How does a protein grip a site where greasy side chains lie among charged and polar ones? The target here, a Lar family restriction alleviation protein from Lachnospiraceae, presents leucines and methionines mingled with lysine, arginine, serine and glutamine, spread over helix, strand and loop. A binder must cover the hydrocarbon without leaving polar groups stranded away from water.

Target sequence: MEKWLDNLKKISNGRKAGKCPFCNGVNTDYKCTIVVPESRLGYMNIWCNDCKKAFHVSRMQVPEDMKTDGEIPKDIKY

Starting binder, a nanobody: QVQLVESGGGLVQAGGSLRLSCAASRRIFDYLNMAWFRQAPGKEREFVAKISYNGGSTTYGDSVKGRFTISRDNAEYLVYLQMDSLKPEDTAVYYCAASWLFGTSTDEEFFAYWGQGTQVTVSS

The predicted pose of the binder on its target:
């Protein structure tokens, strides 16, 4: 959990996932999923494509400009 | 995971004051908007006060505005609710809650983490 906190700040400030806190690679990504369209209640996943580690942010308000397209890899580990 | 622990509740006379505290995880605290909600017996839980993750913004429920003050101590990972001019209607279980830095809403649906609550009883 706490290793991904700096990446969340990078997403909040610049919409980029940043370096993986485990392997230091840059092959990272994030995706938001809107569950309630009217309020934009949803969640976010952030992951590393190299080492497959991931983090889940639940019960967030999804900002209008955050990424909602694409697929969350099936083999990521939280 | 994320733990929120309230303290400072108790019995107080009308017109009196009380300060509630909420302790959070050290590092995660800086990424959380912090809030207080309360629930009186037989009533729905209601929003009391919120302070943004960086301390730059505060919001208060209409029933407590001017009487309650929310603050945070980022060095100690604490959130406070200073309650002044207390009324019997303020009697409730008070909950500390946290939402991620990505939004500003005070709706409880956006608060991912909740404490167990602390009882405040205001006698007339």
């Amino acid at each position: 959990m706490e290793k991904w906190l700096d990446n969340l700040k990078k997403i909040s400030n610049g919409r980029k996932a940043g370096k993986c806190p485990f392997c230091n690679g840059v092959n990272t990504d994030y995706k938001c999923t809107i569950v309630v369209p009217e309020s934009r209640l949803g969640y976010m996943n952030i992951w590393c494509n190299d080492c497959k580690k991931a983090f889940h942010v639940s019960r967030m308000q999804v900002p209008e400009d955050m990424k909602t397209d694409g697929e969350i890899p099936k083999d990521i580990k939280y | 995971q994320v733990q929120l622990v309230e303290s400072g509740g108790g019995l107080v006379q009308a017109g009196g004051s009380l300060r509630l505290s909420c302790a959070a995880s050290r590092r995660i605290f800086d990424y959380l908007n912090m809030a207080w909600f309360r629930q009186a017996p037989g009533k729905e839980r209601e929003f009391v006060a919120k302070i943004s993750y960086n301390g730059g913004s505060t919001t208060y429920g209409d029933s407590v505005k001017g009487r309650f003050t929310i603050s945070r101590d980022n060095a100690e990972y604490l959130v406070y609710l200073q309650m002044d001019s207390l009324k019997p209607e303020d009697t409730a279980v008070y909950y500390c809650a946290a939402s991620w830095l990505f939004g500003t809403s005070t709706d409880e649906e956006f608060f991912a983490y909740w404490g167990q609550g602390t009882q405040v009883t205001v006698s007339s």

Every structure and binding outcome described here comes from computation, not from experiment. Residues are numbered sequentially along each chain, without an antibody numbering scheme. Each design makes one or two swaps in the template, the best binder so far, and is judged against it.

## Design 1: positions 28 and 103

Threonine goes in place of Ile28, a CDR1 residue resting on the target's Leu5, and histidine in place of Gly103, a CDR3 residue that grazes the target's Gln61. Engagement with the target likely remains steady, and the template is kept.

Thr28 hydrogen-bonds to target Glu2 and His103 lies against target Met60 and Gln61, but the binder's Thr104 and Ser105 lose their backbone hydrogen bonds to Gln61. The gains and losses may simply cancel.

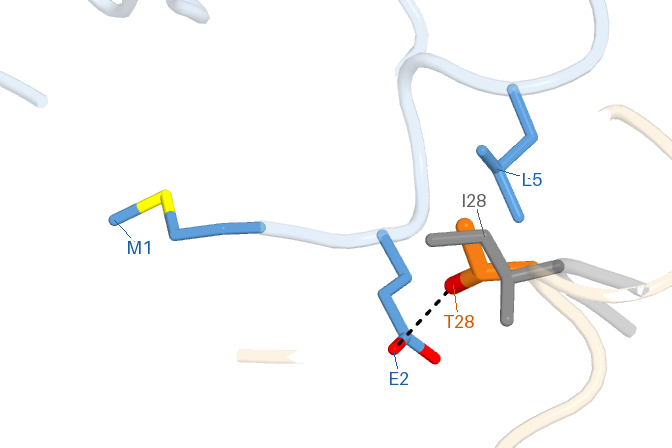
Threonine in place of Ile28 near target Met1, Glu2 and Leu5, with the old side chain gray, the new one orange and the target's residues blue. Each close-up shows one of several predicted models, with close polar atoms joined by dashes; the description keeps to bonds found in a majority of the models.

## Design 2: positions 31 and 111

Arginine goes in place of Tyr31, which packs against the target's helical Leu5 and Lys9 and hydrogen-bonds to its Asp6. Threonine replaces Phe111, a CDR3 residue just brushing target Arg59. This variant is predicted to bind far worse and is set aside.

No reliable pose emerges. Arginine might be repelled by Lys9, or losing Phe111 might unsettle CDR3; the two effects cannot be separated.

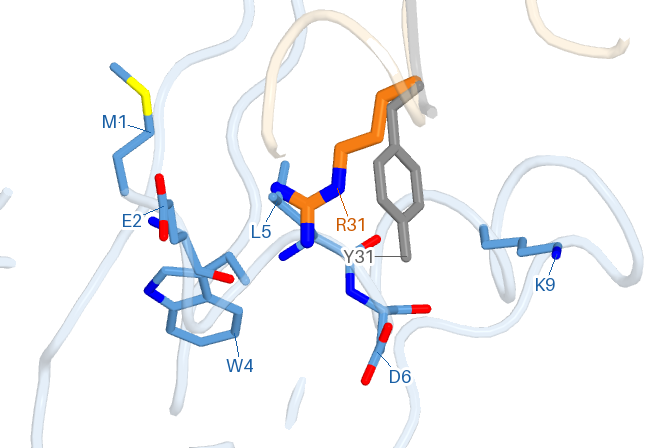
Arginine in place of Tyr31, laid onto the earlier design's pose near target Leu5, Asp6 and Lys9.

## Design 3: position 103

Phenylalanine goes in place of Gly103, at the fringe of the target's Gln61. After this swap, the binder is expected to hold on far more loosely than the template does.

The complex cannot be modelled with confidence. Since histidine was tolerated alongside another swap, size alone is an incomplete explanation; a large ring with no hydrogen-bonding group may suit this polar spot poorly.

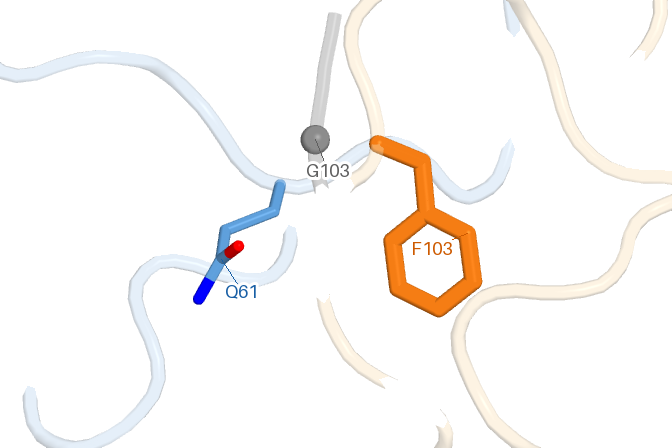
Phenylalanine in place of Gly103, beside target Gln61.

## Design 4: position 105

Threonine goes in place of Ser105, whose backbone hydrogen-bonds to the target's Gln61. In comparison to the template, this binder shows a loss of predicted affinity, so serine stays.

Thr105 leans on Gln61, but the hydrogen bond is gone. The extra methyl group probably nudges the loop out of register, showing how a side chain can matter even where the backbone makes the contact.

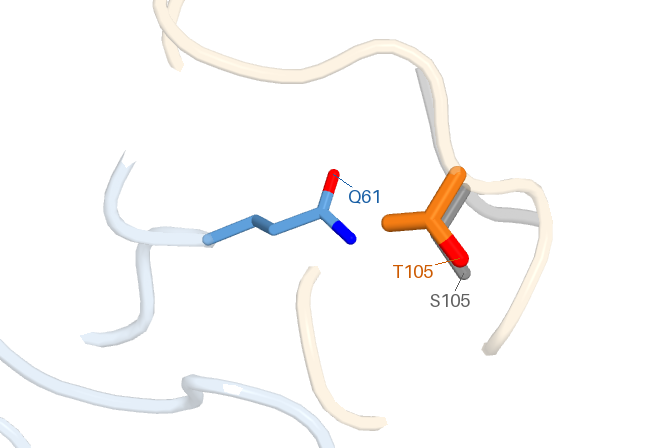
Threonine in place of Ser105, next to target Gln61.

## Design 5: positions 101 and 110

Both swaps fall in CDR3. Glutamate goes in place of Leu101, which touches the target's Ser12, and alanine in place of Phe110, which spreads across its Ser39, Leu41, Met60 and Gln61. The prediction classes the pair as strongly affinity-reducing.

There is no dependable pose to inspect. Alanine cannot cover the surface the ring did, and glutamate brings a charge close to a largely hydrophobic patch, so either could be responsible.

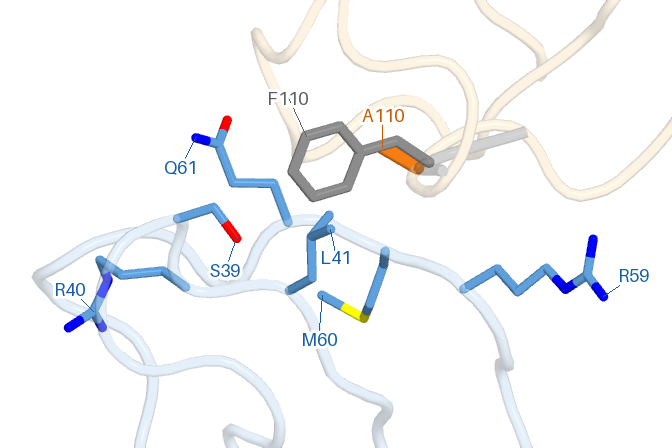
Alanine in place of Phe110, with target Ser39, Leu41, Met60 and Gln61.

## Design 6: positions 31 and 101

Methionine goes in place of Tyr31, the partner of target Leu5, Asp6 and Lys9, and tyrosine in place of Leu101, beside target Ser12. If these swaps go ahead, the template is expected to remain the better binder.

Met31 gives up the Asp6 bond but reaches target Leu8. Tyr101 hydrogen-bonds to Ser12 and the Leu8 backbone, while the binder's Phe102 loses touch with Ser12. The bulkier residue may displace its neighbour, although neither swap is tested alone.

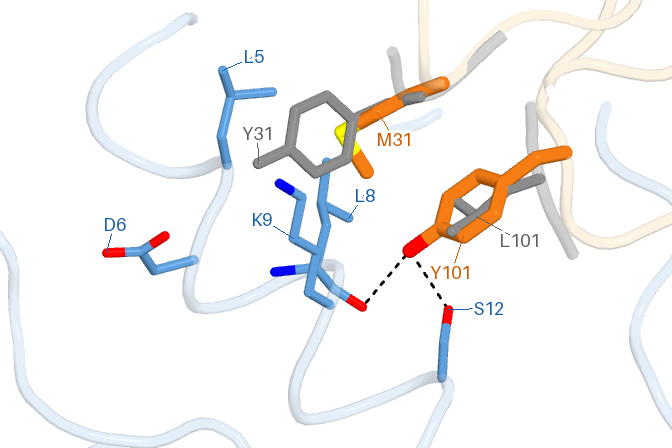
Methionine in place of Tyr31 and tyrosine in place of Leu101, along target Leu5, Asp6, Leu8, Lys9 and Ser12.

## Design 7: positions 31 and 100

Asparagine goes in place of Tyr31, which lies on the target's Leu5 and Lys9, and serine in place of Trp100, a CDR3 residue covering its Leu8, Phe55 and Val57. Engagement with the target likely fades sharply.

The prediction settles on no trustworthy arrangement. Both swaps trade an aromatic ring for a small polar group, which plausibly leaves too little to cover the target's hydrocarbon.

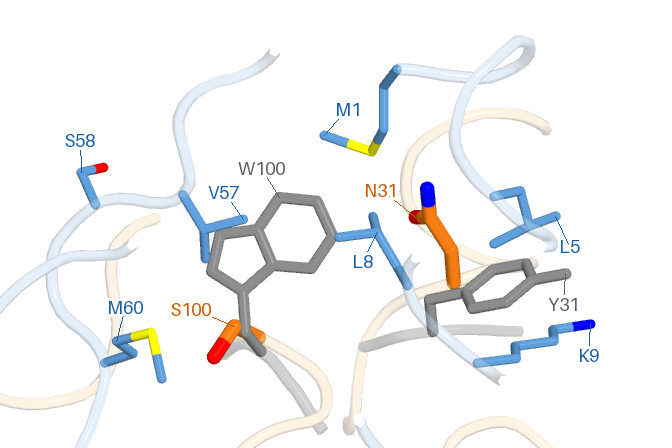
Serine in place of Trp100 and asparagine in place of Tyr31, near target Leu5, Leu8, Lys9 and Val57.

## Design 8: positions 102 and 113

Leucine goes in place of Phe102, which nestles among the target's Leu8, Ile11, Ser12, Met44, Met60, Pro63 and Met66. Glutamine replaces Tyr113, a CDR3 residue with no lasting target contact. The result is a binder predicted to be far weaker.

Its pose is uncertain. Leucine, though hydrophobic, may underfill a pocket that suits a flat ring, but Tyr113 could also be supporting the loop.

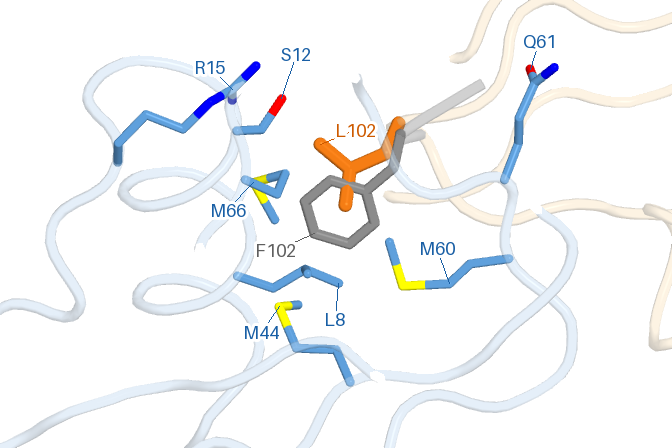
Leucine in place of Phe102, among target Leu8, Ser12, Met44, Met60 and Met66.

## Design 9: position 112

Glutamate goes in place of Ala112, a CDR3 residue resting on the target's Arg59. After the swap, the modelled binder holds on about as tightly as the template, which is retained.

Glu112 keeps the Arg59 contact and hydrogen-bonds to target Ser58, while the binder's Leu101 reaches target Lys9. The new bond may only repay the cost of drawing a carboxylate partly out of water.

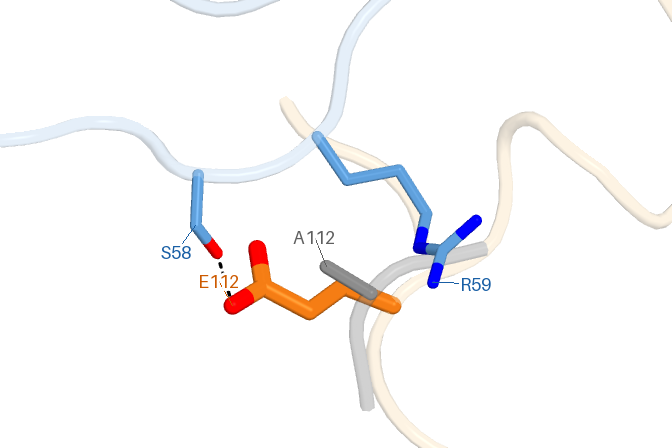
Glutamate in place of Ala112, beside target Ser58 and Arg59.

## Design 10: positions 110 and 111

Leucine goes in place of Phe110, the cover for target Ser39, Leu41, Met60 and Gln61, and tyrosine in place of Phe111, which skims target Arg59. Relative to the template, the binder shows a large loss of computed affinity.

Leu110 keeps only Leu41 and Gln61, and the binder's Ser105 loses its backbone bond to Gln61. Tyr111 stays as peripheral as its predecessor, so reduced coverage at position 110 is the likelier cause.

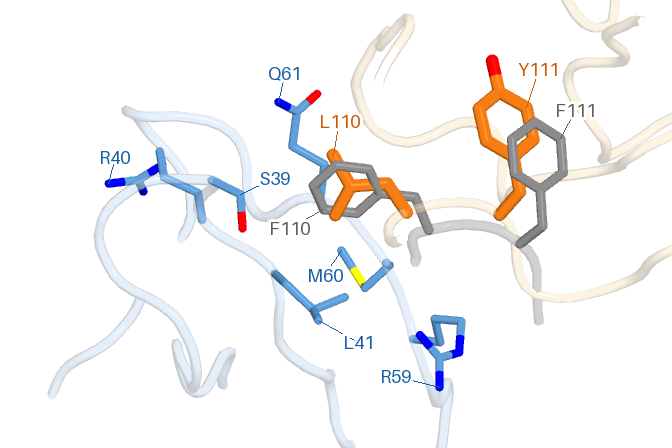
Leucine in place of Phe110 and tyrosine in place of Phe111, facing target Ser39, Leu41, Arg59, Met60 and Gln61.

## Design 11: position 103

Threonine goes in place of Gly103, which makes only glancing contact with the target's Gln61. The prediction classes this swap as affinity-enhancing, and the design becomes the template.

Thr103 packs against Gln61 and hydrogen-bonds to its backbone, and the binder's Thr104 adds another bond to the same residue. A compact polar side chain seems to reinforce this network, whereas histidine accompanied its disruption and phenylalanine offers no side-chain hydrogen bond.

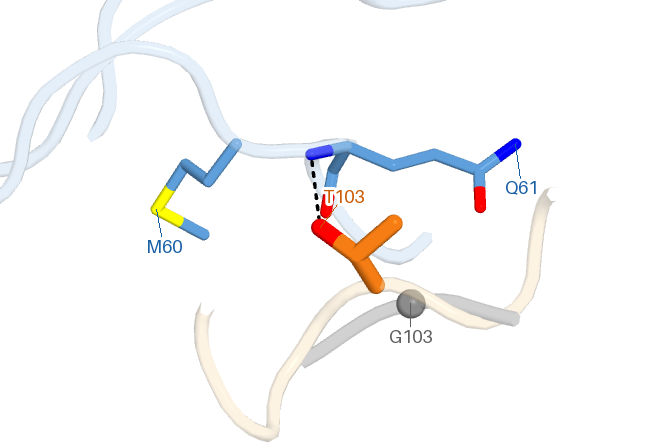
Threonine in place of Gly103, with target Met60 and Gln61.

## Design 12: positions 28 and 112

Tyrosine goes in place of Ile28, on the target's Leu5, and glutamate in place of Ala112, which now only brushes its Ser58 and Arg59. With these swaps, the template is predicted to be outperformed, and both are carried forward.

Tyr28 keeps the Leu5 contact, Glu112 again bonds to Ser58 and lies along Arg59, and the binder's Leu101 extends to target Leu8 and Lys9. Glutamate alone was neutral earlier, hinting at a contribution from the broader tyrosine, but the template has since changed and the credit remains unassigned.

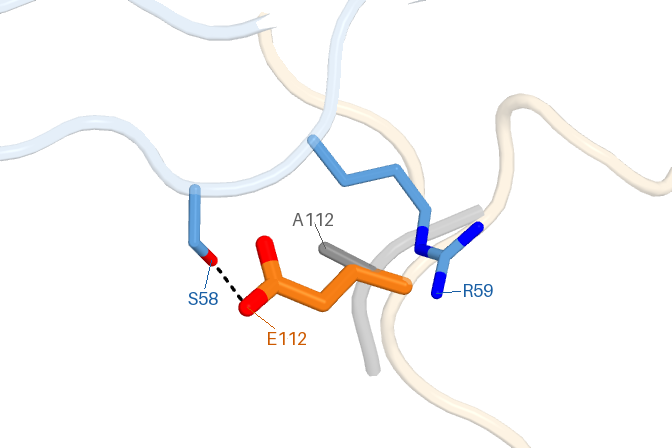
Glutamate in place of Ala112, against target Ser58 and Arg59.

## Design 13: positions 29 and 53

Isoleucine goes in place of Phe29, a CDR1 residue without a stable target contact, and tryptophan in place of Tyr53, a CDR2 residue that by now rests on the target's Lys9. Engagement likely stays level, and neither swap is adopted here.

Ile29 remains out of contact, and Trp53 takes over the packing on Lys9. Either ring can presumably lie along the hydrocarbon stem of lysine.

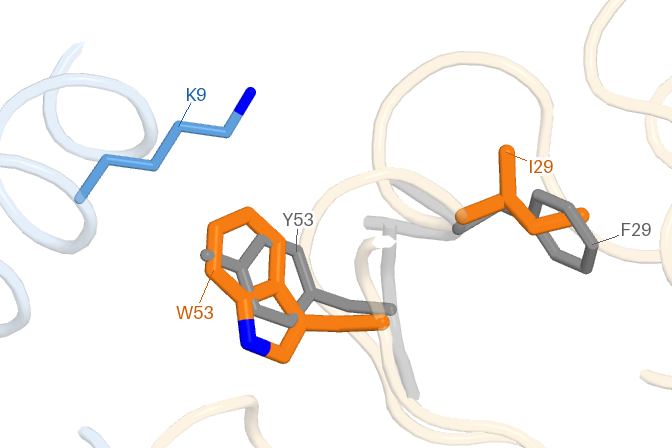
Tryptophan in place of Tyr53 and isoleucine in place of Phe29, shown with target Lys9.

## Design 14: positions 31 and 53

Valine goes in place of Tyr31, which contacts target Leu5, Asp6 and Lys9, and tryptophan in place of Tyr53, also on Lys9. This variant is predicted to bind better and takes over as the template.

Val31 still touches Leu5 and Lys9 but forgoes the Asp6 bond, Trp53 lies on Lys9, and the binder's Trp100 loses a contact with Leu5. These contacts do not explain the gain. A compact hydrophobe may fit the helix better than the longer or polar residues tried at position 31, though each came with a second swap.

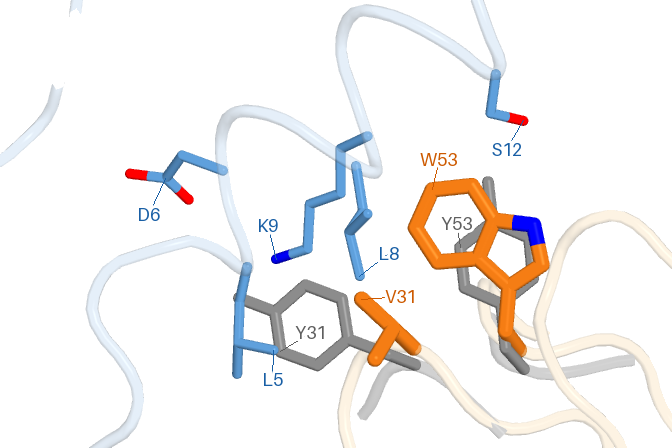
Valine in place of Tyr31 and tryptophan in place of Tyr53, near target Leu5, Asp6 and Lys9.

## Design 15: positions 27 and 101

Lysine goes in place of Arg27, a CDR1 residue grazing the target's Glu2, and proline in place of Leu101, which covers its Leu8 and Ser12. After these swaps, the binder's predicted hold is far looser than the template's, and both are dropped.

Lys27 packs against Glu2 and bonds to it through the backbone. Pro101 retains only Ser12, while the binder's Tyr28 and Val31 pick up Leu8. Proline's short reach and constrained backbone are the likelier trouble, perhaps distorting the loop between Trp100 and Phe102.

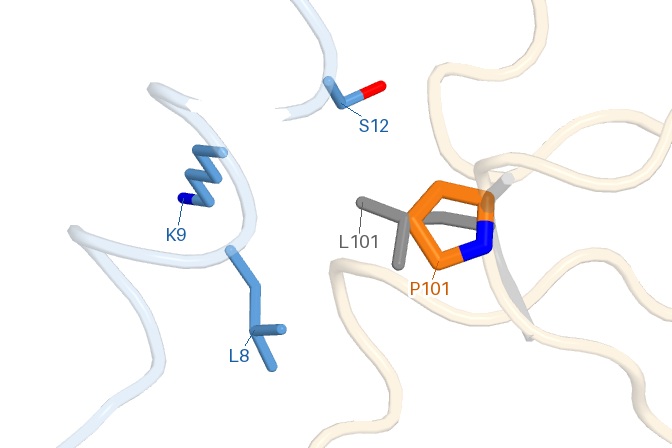
Proline in place of Leu101, beside target Leu8, Lys9 and Ser12.

## Design 16: positions 101 and 110

Threonine goes in place of Leu101, on the target's Leu8 and Ser12, and tyrosine in place of Phe110, on its Ser39, Leu41, Met60 and Gln61. Compared with the template, predicted affinity falls steeply.

Thr101 hydrogen-bonds to Ser12 but abandons Leu8. Tyr110 bonds to the side chain and backbone of Ser39, while the binder's Glu109 loses its own bond there and Trp53 leaves target Lys9. The binder's Tyr28 gains bonds to target Glu2 and Trp4, yet the new hydrogen bonds apparently cannot offset the lost packing and displaced partners.

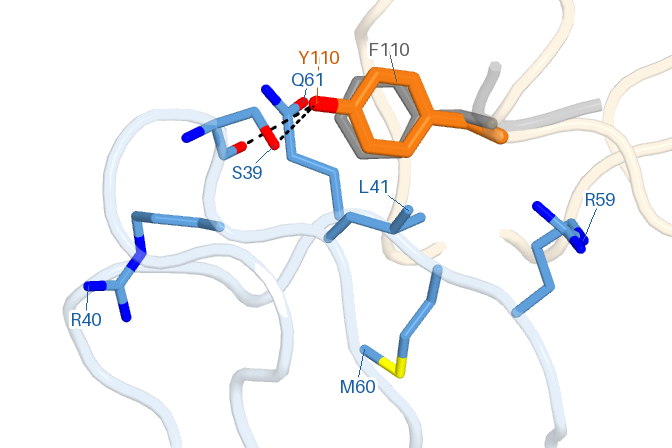
Tyrosine in place of Phe110, with target Ser39, Leu41, Met60 and Gln61.

## What the site asks of a binder

The best binder overall is design 14, which carries Tyr28, Val31, Trp53, Thr103 and Glu112. It has a confidently modelled interface and is predicted to bind far better than the starting nanobody.

Final sequence: QVQLVESGGGLVQAGGSLRLSCAASRRYFDVLNMAWFRQAPGKEREFVAKISWNGGSTTYGDSVKGRFTISRDNAEYLVYLQMDSLKPEDTAVYYCAASWLFTTSTDEEFFEYWGQGTQVTVSS

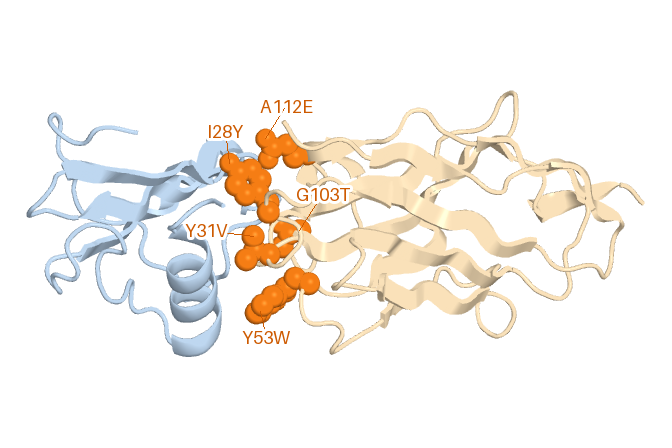
The whole final complex, with the target pale blue, the binder pale orange and the side chains that differ from the start as orange spheres.

The predictions favor a hydrophobic core supplied by CDR3: Trp100 over the target's Leu8, Phe55 and Val57, Leu101 on its Leu8 and Ser12, Phe102 in its methionine-rich pocket, and Phe110 across its Leu41 and Met60. Along the target's Leu5 and Lys9, they favor aromatic rings at binder positions 28 and 53 and a compact hydrophobe at 31.

Around this core, they favor small polar residues, with Thr103, Thr104 and Ser105 bonding to target Gln61. The binder's Glu109 pairs with target Ser39, and Glu112 fits beside target Ser58 and Arg59, although it brings no clear gain alone.

They disfavor phenylalanine at binder position 103, threonine at 105, and any trade of core packing for hydrogen bonds. Every design that alters position 100, 101, 102 or 110 is predicted to bind worse, though always with two swaps at once, so the evidence is stronger for preserving this core as a whole than for any single member.